# Tuning a nanobody against a DUF2513 protein

The target is a DUF2513 domain-containing protein from Bacillota, and the sequence used here may be just one domain of it.

Target: MKLNNDCVRDILLTLEEICTYDSSFSYDMDNDKPHLLTPYTHDEILYHVNQCRMANLIIDVHFYDGGDSFDIGDLSPSGHQYLANIRSDKIWNKTKKVASEIGVNSLSAMTQISTQIISSIIKSHFGLA

Its binding site is mostly helical and draws on two stretches of the chain, Q81 to K94 and T115 to L128. The binder is a 120-residue nanobody, numbered sequentially rather than by an antibody scheme.

Starting binder: EVQLAESGGGLVEPGGSLRLSCAASGRTSDIVSMGWGRQAPGKQRELVATIAVNGEIEYVDSVKGRFTISRDNAKNTVYLQMNSLKPEDTAVYYCNALLEDEDEDFADSWGQGTQVTVSS

Predicted structure:
Amino acid sequence: MKLNNDCVRDILLTLEEICTYDSSFSYDMDNDKPHLLTPYTHDEILYHVNQCRMANLIIDVHFYDGGDSFDIGDLSPSGHQYLANIRSDKIWNKTKKVASEIGVNSLSAMTQISTQIISSIIKSHFGLA
Amino acid sequence: EVQLAESGGGLVEPGGSLRLSCAASGRTSDIVSMGWGRQAPGKQRELVATIAVNGEIEYVDSVKGRFTISRDNAKNTVYLQMNSLKPEDTAVYYCNALLEDEDEDFADSWGQGTQVTVSS
């Protein structure tokens, strides 16, 4: 399955909204989806949750019933930092545009591009661009 | 919108130190960076230091090695540690936040300012 960066972002945004000290995210394919995840199929959500886990963006991930359900404890520190880069729709759209123009589609590339976009914004604000 | 409350200014001798503090409140989720600007008498306001939401930091050349910006990870609060202060650092220091804006890509918000005076 091709990496869907919007699905990754929507997973991270969902975790930020739901996860606290006392709460984790619990998903079951038979239950209603969180509102940000409604555009995605169960297979797409499962694939991208596992991609986030392998990239260390999320922690305490447990899969049940062959992936029919899973729990996620929270965002990792790296997950919080990536989400801080891409929470802004304006930064996110710029990040996707740059990634498309240079022909890359990986979480590592998206992290680097989003960081460079923030650096450019700060330098332009300072008049250093 | 966003409200910025700065503190920590004052009078100090050359070579002295001060620490400025700025707390942001209101719609803080739109903040992309926080930082500090300063305006000396008869000069235009200049950005001095900034820290982005992802931790990236920039300084104006005249303060590098003397000033350190930091952020409280749990709060929308930034600090400016000012060491080795010189008379030319005398200015009103303004807290700055760069915010996402509906009409433009990004827009500034500024605090009311705190006076820093470096003199013998």
């Amino acid at each position: 399955m091709k990496l869907n960066n919007d699905c990754v972002r929507d997973i991270l945004l969902t975790l930020e909204e739901i996860c606290t000290y006392d709460s984790s995210f619990s998903y079951d394919m038979d239950n209603d989806k969180p509102h940000l995840l409604t555009p995605y199929t169960h297979d797409e959500i499962l694939y991208h949750v596992n991609q986030c886990r392998m990239a260390n963006l999320i922690i305490d991930v447990h899969f049940y019933d062959g992936g029919d359900s899973f729990d996620i404890g929270d965002l990792s520190p790296s997950g919080h930092q990536y989400l801080a880069n891409i929470r802004s729709d304006k930064i996110w759209n710029k990040t996707k545009k740059v990634a498309s123009e240079i022909g890359v589609n990986s979480l590592s590339a998206m992290t680097q591009i989003s960081t460079q976009i923030i650096s450019s914004i700060i330098k332009s604000h300072f008049g250093l661009a | 919108e966003v409200q910025l409350a700065e503190s920590g200014g004052g009078l100090v001798e050359p070579g002295g130190s001060l620490r400025l503090s700025c707390a942001a409140s209101g719609r803080t989720s739109d903040i992309v960076s926080m930082g500090w600007g300063r305006q000396a008498p008869g000069k235009q306001r200049e950005l001095v230091a900034t820290i982005a939401v992802n931790g990236e930091i920039e300084y104006v050349d005249s303060v590098k090695g003397r000033f350190t910006i930091s952020r409280d990870n749990a709060k929308n609060t930034v600090y400016l540690q000012m060491n080795s202060l010189k008379p030319e650092d005398t200015a009103v220091y303004y807290c700055n936040a760069l915010l996402e804006d509906e009409d433009e890509d990004f827009a500034d918000s500024w605090g009311q300012g705190t006076q820093v005076t470096v003199s013998s």

All structures and binding effects here are computed, not measured. Each trial makes substitutions in the binder and is compared with the baseline, the best design up to that point.

## CDR3 and the helix around the target's H125

Trial 1. What is the expected binding outcome of L98F with F106Y?

Result: Probably improved binding. In CDR3, L98 rests against the target's H125, while F98 reaches the target's I121 as well. Y106 keeps the contact that F106 makes with I121. The broader ring at 98 plausibly buries more of the helix, offsetting a lost salt bridge from binder D105 to target K94, though neither substitution is tested alone. Both enter the baseline.

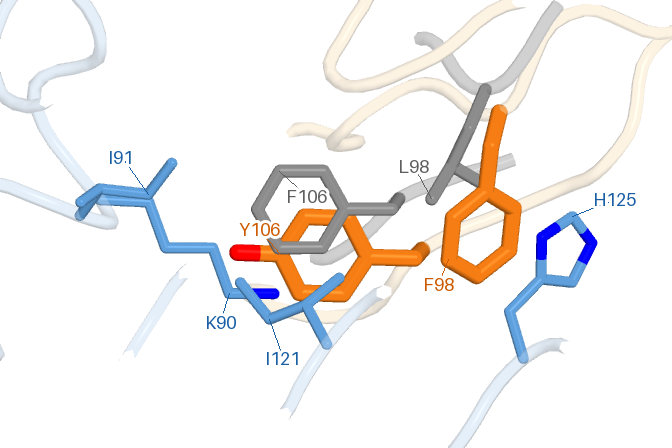
L98F and F106Y near the target's K90, I91, I121 and H125, with old side chains gray, new ones orange and target residues blue. In every panel, a dashed line is a polar contact in that particular model; the text follows the consensus of the predictions, so the two can differ.

Trial 2. Are Y59N, F98W and D105K likely to make the binder stickier?

Result: No, binding is likely unchanged. W98 holds the target's H125 but loses I121. Position 59 in CDR2 only grazes the target's F126 either way, and 105 has no lasting partner. Binder D30 and E100 gain salt bridges to the target's K90 and K94, respectively, which may compensate. The baseline stays.

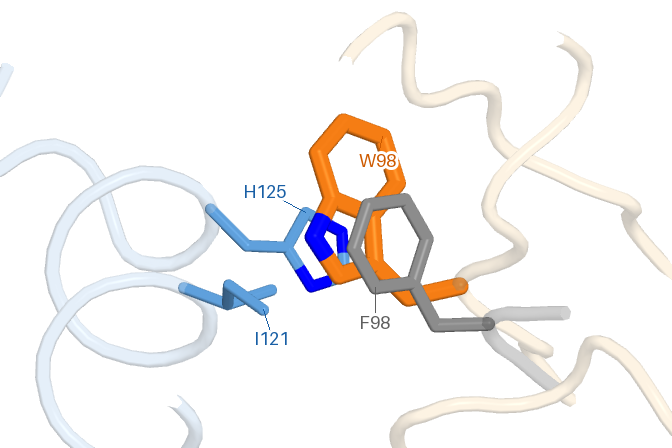
F98W beside the target's I121 and H125.

## CDR2 beside the target's N85 and I118

Trial 3. Should N54D and E56D go into an affinity-maturation round?

Result: No; they are predicted to undermine binding severely. Binder N54 hydrogen-bonds to the target's N85 and, through its backbone, to Q81, while lying against I118. Binder E56 hydrogen-bonds to the target's S119. Both aspartates make only glancing contact. Aspartate lacks asparagine's amide donor and is shorter than glutamate, which could explain these losses. Neither is kept.

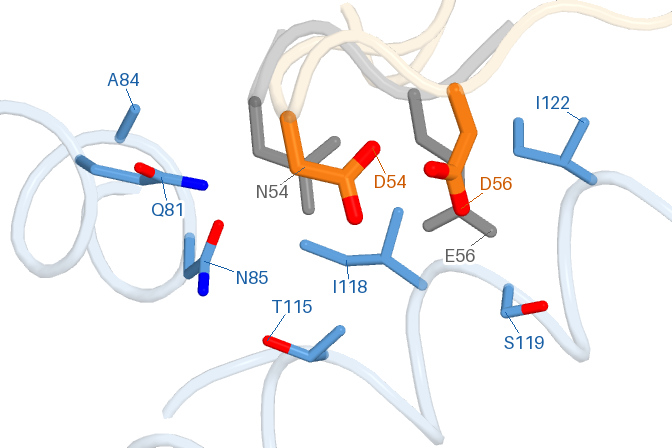
N54D and E56D among the target's Q81, N85, I118 and S119.

Trial 4. Would dropping V32Q with N54L from the panel mean missing a better binder?

Result: No, drop them; predicted binding declines sharply. V32 in CDR1 only brushes the target's I121, whereas leucine at 54 removes the amide that bonds to the target's N85. The variant cannot be placed reliably on the target, so its contacts offer no explanation.

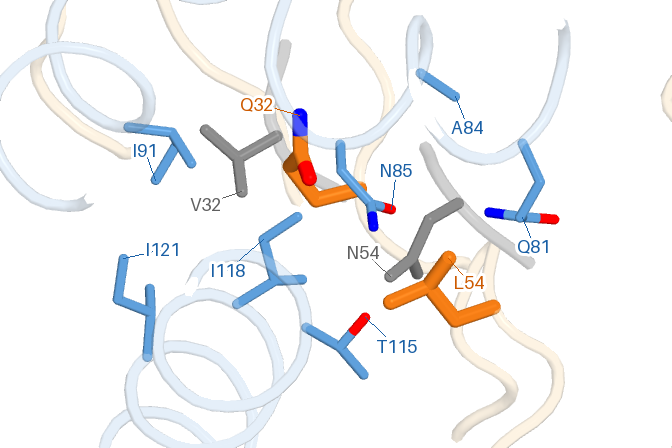
V32Q and N54L with the target's N85, I91, I118 and I121.

Trial 5. What is the expected binding outcome of N54R, E100Q and Y106G?

Result: Probably greatly diminished binding. The set puts a long cation at 54, neutralizes the CDR3 glutamate beside the target's S88 and K90, and removes the ring covering the target's I121. Any of these could hurt, and no dependable complex emerges to tell them apart. The baseline stays.

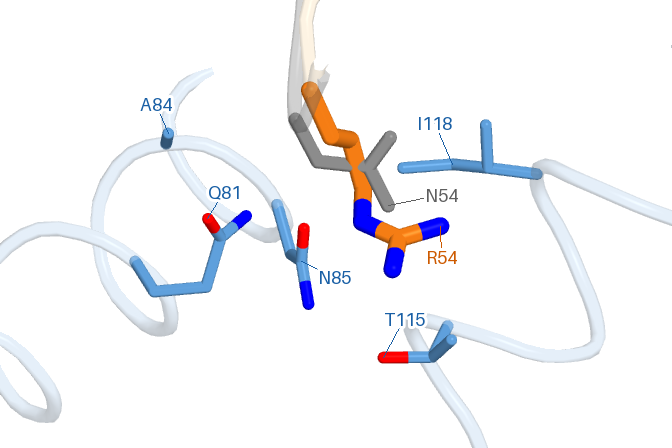
N54R near the target's Q81, N85, T115 and I118.

Trial 6. Are V32I, N54T and E58F likely to make the binder stickier?

Result: Yes, likely stickier. I32 reaches the target's I122, where V32 only skims I121. T54 gives up asparagine's hydrogen bonds and nestles against the target's T115 and I118, while binder V53 takes over the backbone bond to Q81. F58 keeps glutamate's contacts with the target's I122 and K123 and trades F126 for L128. Better nonpolar packing is a plausible shared cause, and all three enter the baseline.

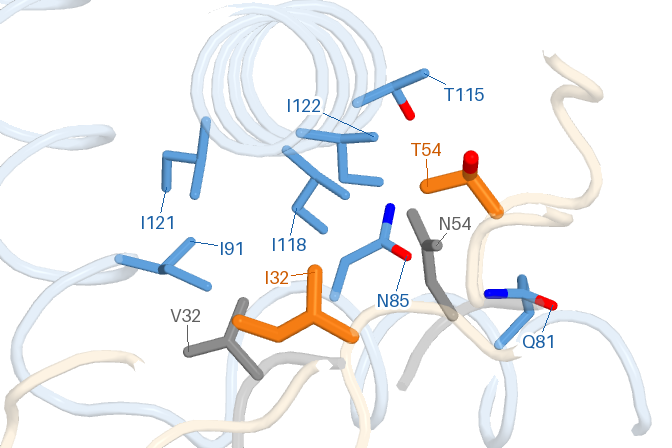
V32I and N54T with the target's N85, T115, I118 and I122.

## CDR1 and the rim of the site

Trial 7. Should S29L and E104D go into an affinity-maturation round?

Result: Optional; predicted binding is about the same. S29 in CDR1 hardly meets the target's R87, whereas L29 leans on it and adds a backbone hydrogen bond. Position 104 in CDR3 keeps its backbone bond to the target's K90. The added contact brings no evident benefit, and the baseline stays.

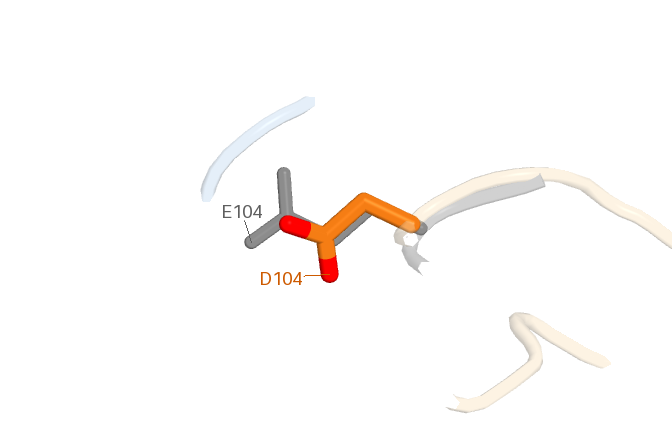
E104D, with no target residue close enough to be drawn.

Trial 8. Would dropping D30N with E56A mean missing a better binder?

Result: No, it is predicted to bind about the same. Position 30 has no steady partner in either form. A56 loses the hydrogen bond to the target's S119, while binder F58 gains contact with that serine. The bond therefore seems dispensable here. Neither substitution is carried forward.

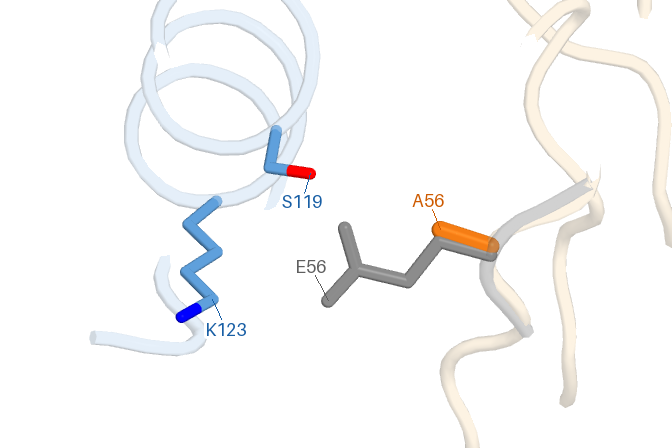
E56A near the target's S119 and K123.

Trial 9. What is the expected binding outcome of I32V with E56L?

Result: Probably greatly diminished binding. V32 still meets the target's I122, L56 replaces the hydrogen bond to S119 with simple packing, and binder V53 slips off the target's I118. Trial 8 tolerates both of those losses, so the smaller side chain at 32 or leucine's branched bulk at 56 is the likelier cause. The baseline stays.

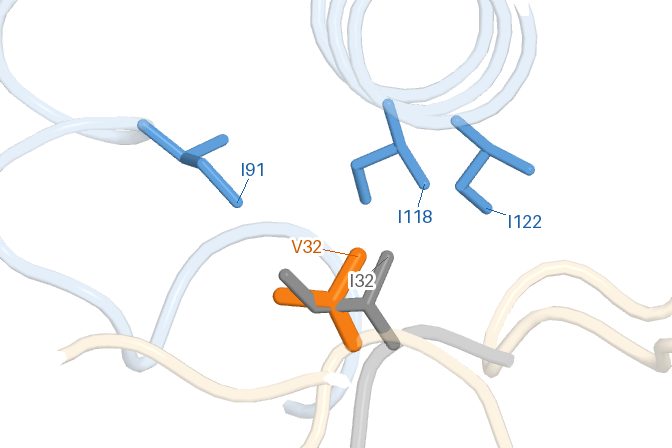
I32V with the target's I91, I118 and I122.

Trial 10. Are I32V and D105A likely to make the binder stickier?

Result: No, likely less sticky. V32 again keeps contact with the target's I122, but with a carbon fewer to bury. In this baseline, D105 forms a salt bridge with the target's K90, which alanine cannot. Either change could contribute, and neither is kept.

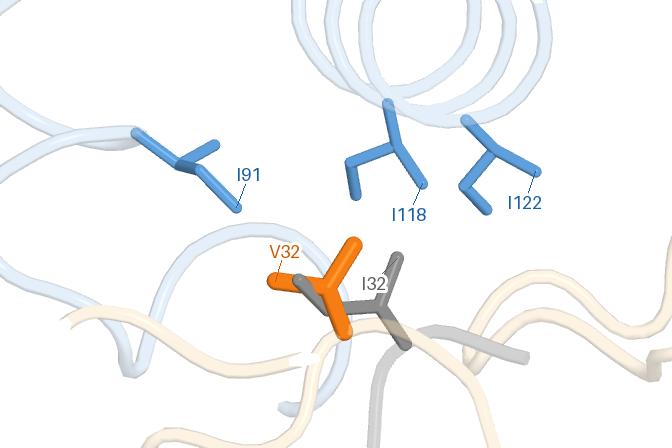
I32V beside the target's I91, I118 and I122.

Trial 11. Should I32T and V53F go into an affinity-maturation round?

Result: No; they are predicted to undermine binding. T32 brings a hydroxyl to the target's nonpolar I122. F53 keeps the target's I118 and spreads onto A84 and N85, but the backbone bond to Q81 disappears, and binder T54 leaves the target's T115. The ring may displace CDR2. The baseline stays.

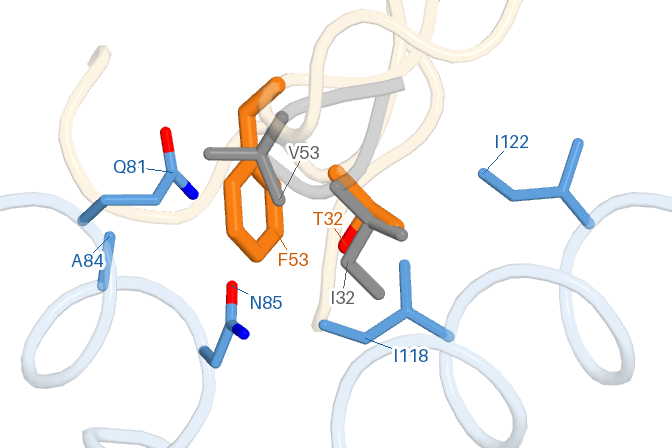
I32T and V53F with the target's Q81, A84, N85, I118 and I122.

## The face around the target's I122

Trial 12. Would dropping S33N with F98Y mean missing a better binder?

Result: No, drop them; predicted binding falls steeply. N33 in CDR1 keeps serine's contact with the target's I122 and adds a hydrogen bond to H125. However, F98 now spans the target's I121, I122, H125 and F126, whereas Y98 retains only I121 and H125. Binder I32 also loses I122. Extra polar bulk may disturb this snug patch.

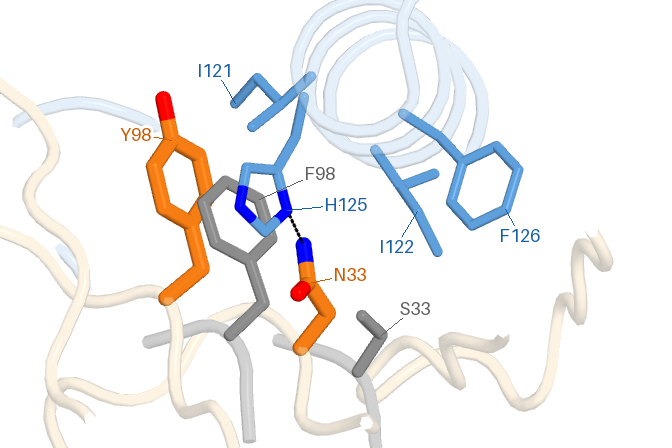
S33N and F98Y against the target's I121, I122, H125 and F126.

Trial 13. What is the expected binding outcome of V53N with F98H?

Result: Probably greatly diminished binding. Both put polar groups where nonpolar ones meet the target, at I118 for V53 and around I122 for F98. Burying those groups could be costly, but the modelled complex is too uncertain to show it. The baseline stays.

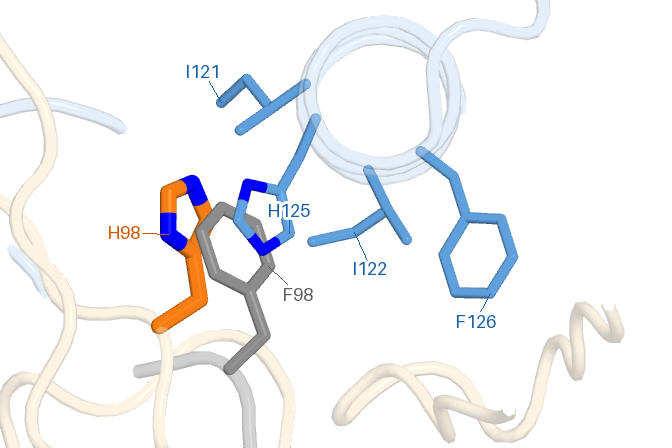
F98H with the target's I121, I122, H125 and F126.

Trial 14. Are T50N and T54I likely to make the binder stickier?

Result: No, likely far less sticky. T50 in CDR2 lies against the target's F126, which N50 only grazes. I54 keeps the target's T115 and I118 and adds S119, and binder E56 gains a salt bridge to K123, but binder F58 loses I122. Looser packing at the centre may outweigh those gains. Neither is kept.

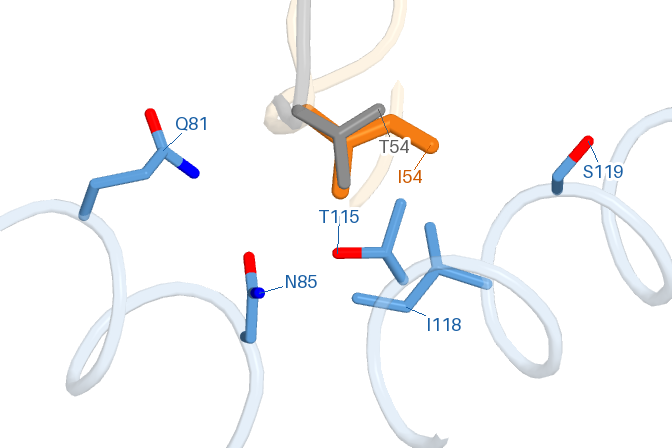
T54I near the target's T115, I118 and S119.

## CDR3 beside the target's K90 and I91

Trial 15. Should V53S and E100L go into an affinity-maturation round?

Result: Yes; they are predicted to boost binding. S53 gives up contact with the target's I118 but preserves the backbone bond to Q81. E100 hydrogen-bonds to the target's S88 and lies along K90, whereas L100 settles on I91. Binder E104 gains a hydrogen bond to the backbone of target K90, and binder Y106 gains one to K94. The nonpolar pairing may seat CDR3 better, though S53 could also contribute. Both enter the baseline.

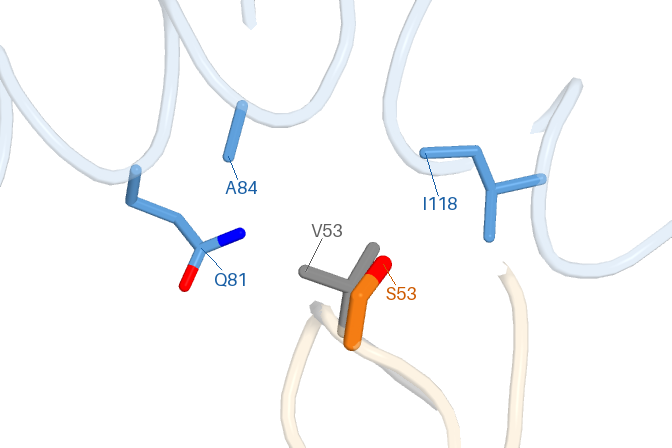
V53S beside the target's Q81, A84 and I118.

Trial 16. On this baseline, would dropping S29L with E104D mean missing a better binder?

Result: No, predicted binding is again about the same. L29 regains its contacts with the target's R87. The shorter D104 keeps its bonds to the target's K90 and exchanges one to the backbone of D89 for one to S88. These positions seem tolerant, and the baseline stays.

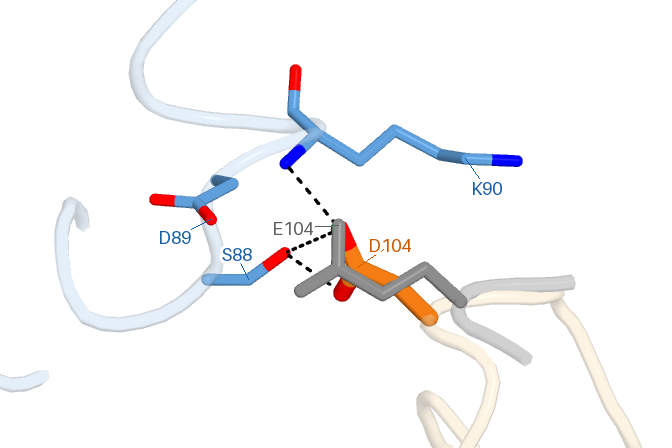
E104D with the target's S88, D89 and K90.

Trial 17. What is the expected binding outcome of S29L, E56D and L100D?

Result: Probably diminished binding. L29 rests on the target's R87, and D56 loses the hydrogen bond to S119. D100 abandons the target's I91 for a hydrogen bond to S88 and a salt bridge to K90, while binder E104 and Y106 lose some of their hold on K90. Since S29L appears in neutral trials, the aspartates are the likelier cause. None is kept.

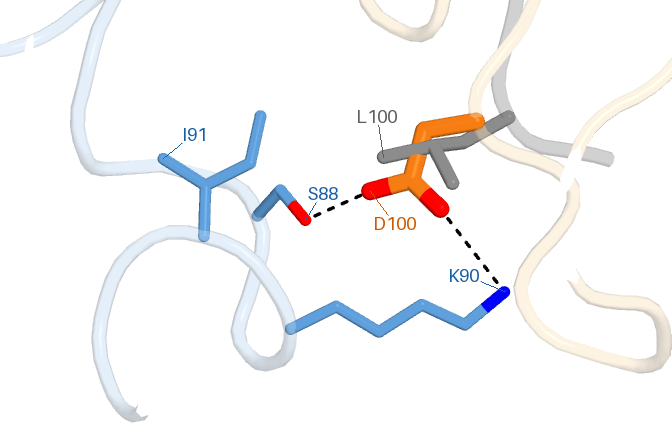
L100D among the target's S88, K90 and I91.

Trial 18. Are S33D and L100F likely to make the binder stickier?

Result: No, likely far less sticky. D33 introduces a charge where serine meets the target's I122, and F100 puts a rigid ring where leucine meets I91. Buried charge or crowding could be responsible, but no trustworthy binding arrangement emerges. The baseline stays.

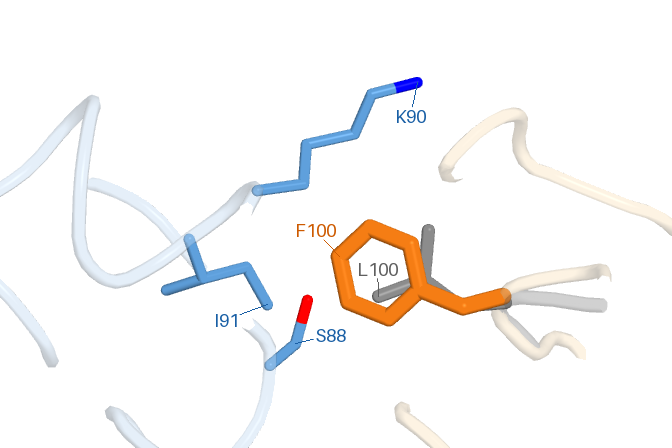
L100F near the target's S88, K90 and I91, with the variant laid onto the earlier design's pose.

## What the target asks of a binder

The best design comes from trial 15 and carries V32I, V53S, N54T, E58F, L98F, E100L and F106Y. It is predicted to bind far better than the start, with a confidently modelled interface.

Final binder: EVQLAESGGGLVEPGGSLRLSCAASGRTSDIISMGWGRQAPGKQRELVATIASTGEIFYVDSVKGRFTISRDNAKNTVYLQMNSLKPEDTAVYYCNAFLLDEDEDYADSWGQGTQVTVSS

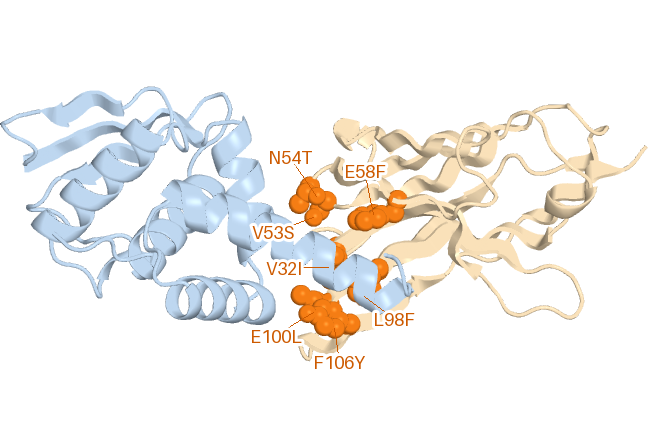
The whole final complex, with the target pale blue, the binder pale orange and side chains that differ from the start as orange spheres.

Because substitutions come in groups, preferences at single positions remain inferences. The predictions favor nonpolar cover for the target's I121, I122, H125, F126 and L128, supplied by phenylalanines at binder positions 58 and 98 and isoleucine at 32, with support from L47, T50 and a small S33. They favor compact side chains in CDR2: serine at 53, whose backbone bonds to the target's Q81, and threonine at 54 against T115 and I118. In CDR3, they favor leucine at 100 on the target's I91 and tyrosine at 106 reaching I121 and K94. Binder E104 and D105 add polar links to the target's K90, and D108 to H125.

The predictions disfavor sets that bring tyrosine or histidine to 98, asparagine or aspartate to 33, asparagine to 50, valine or a polar residue to 32, charge or extra bulk to 53, 54 or 100, and aspartate or leucine to 56. The substitutions tried at 29, 30, 59 and 104 seem to matter little. Overall, the models favor close nonpolar fit at the centre over extra hydrogen bonds or salt bridges gained at its expense.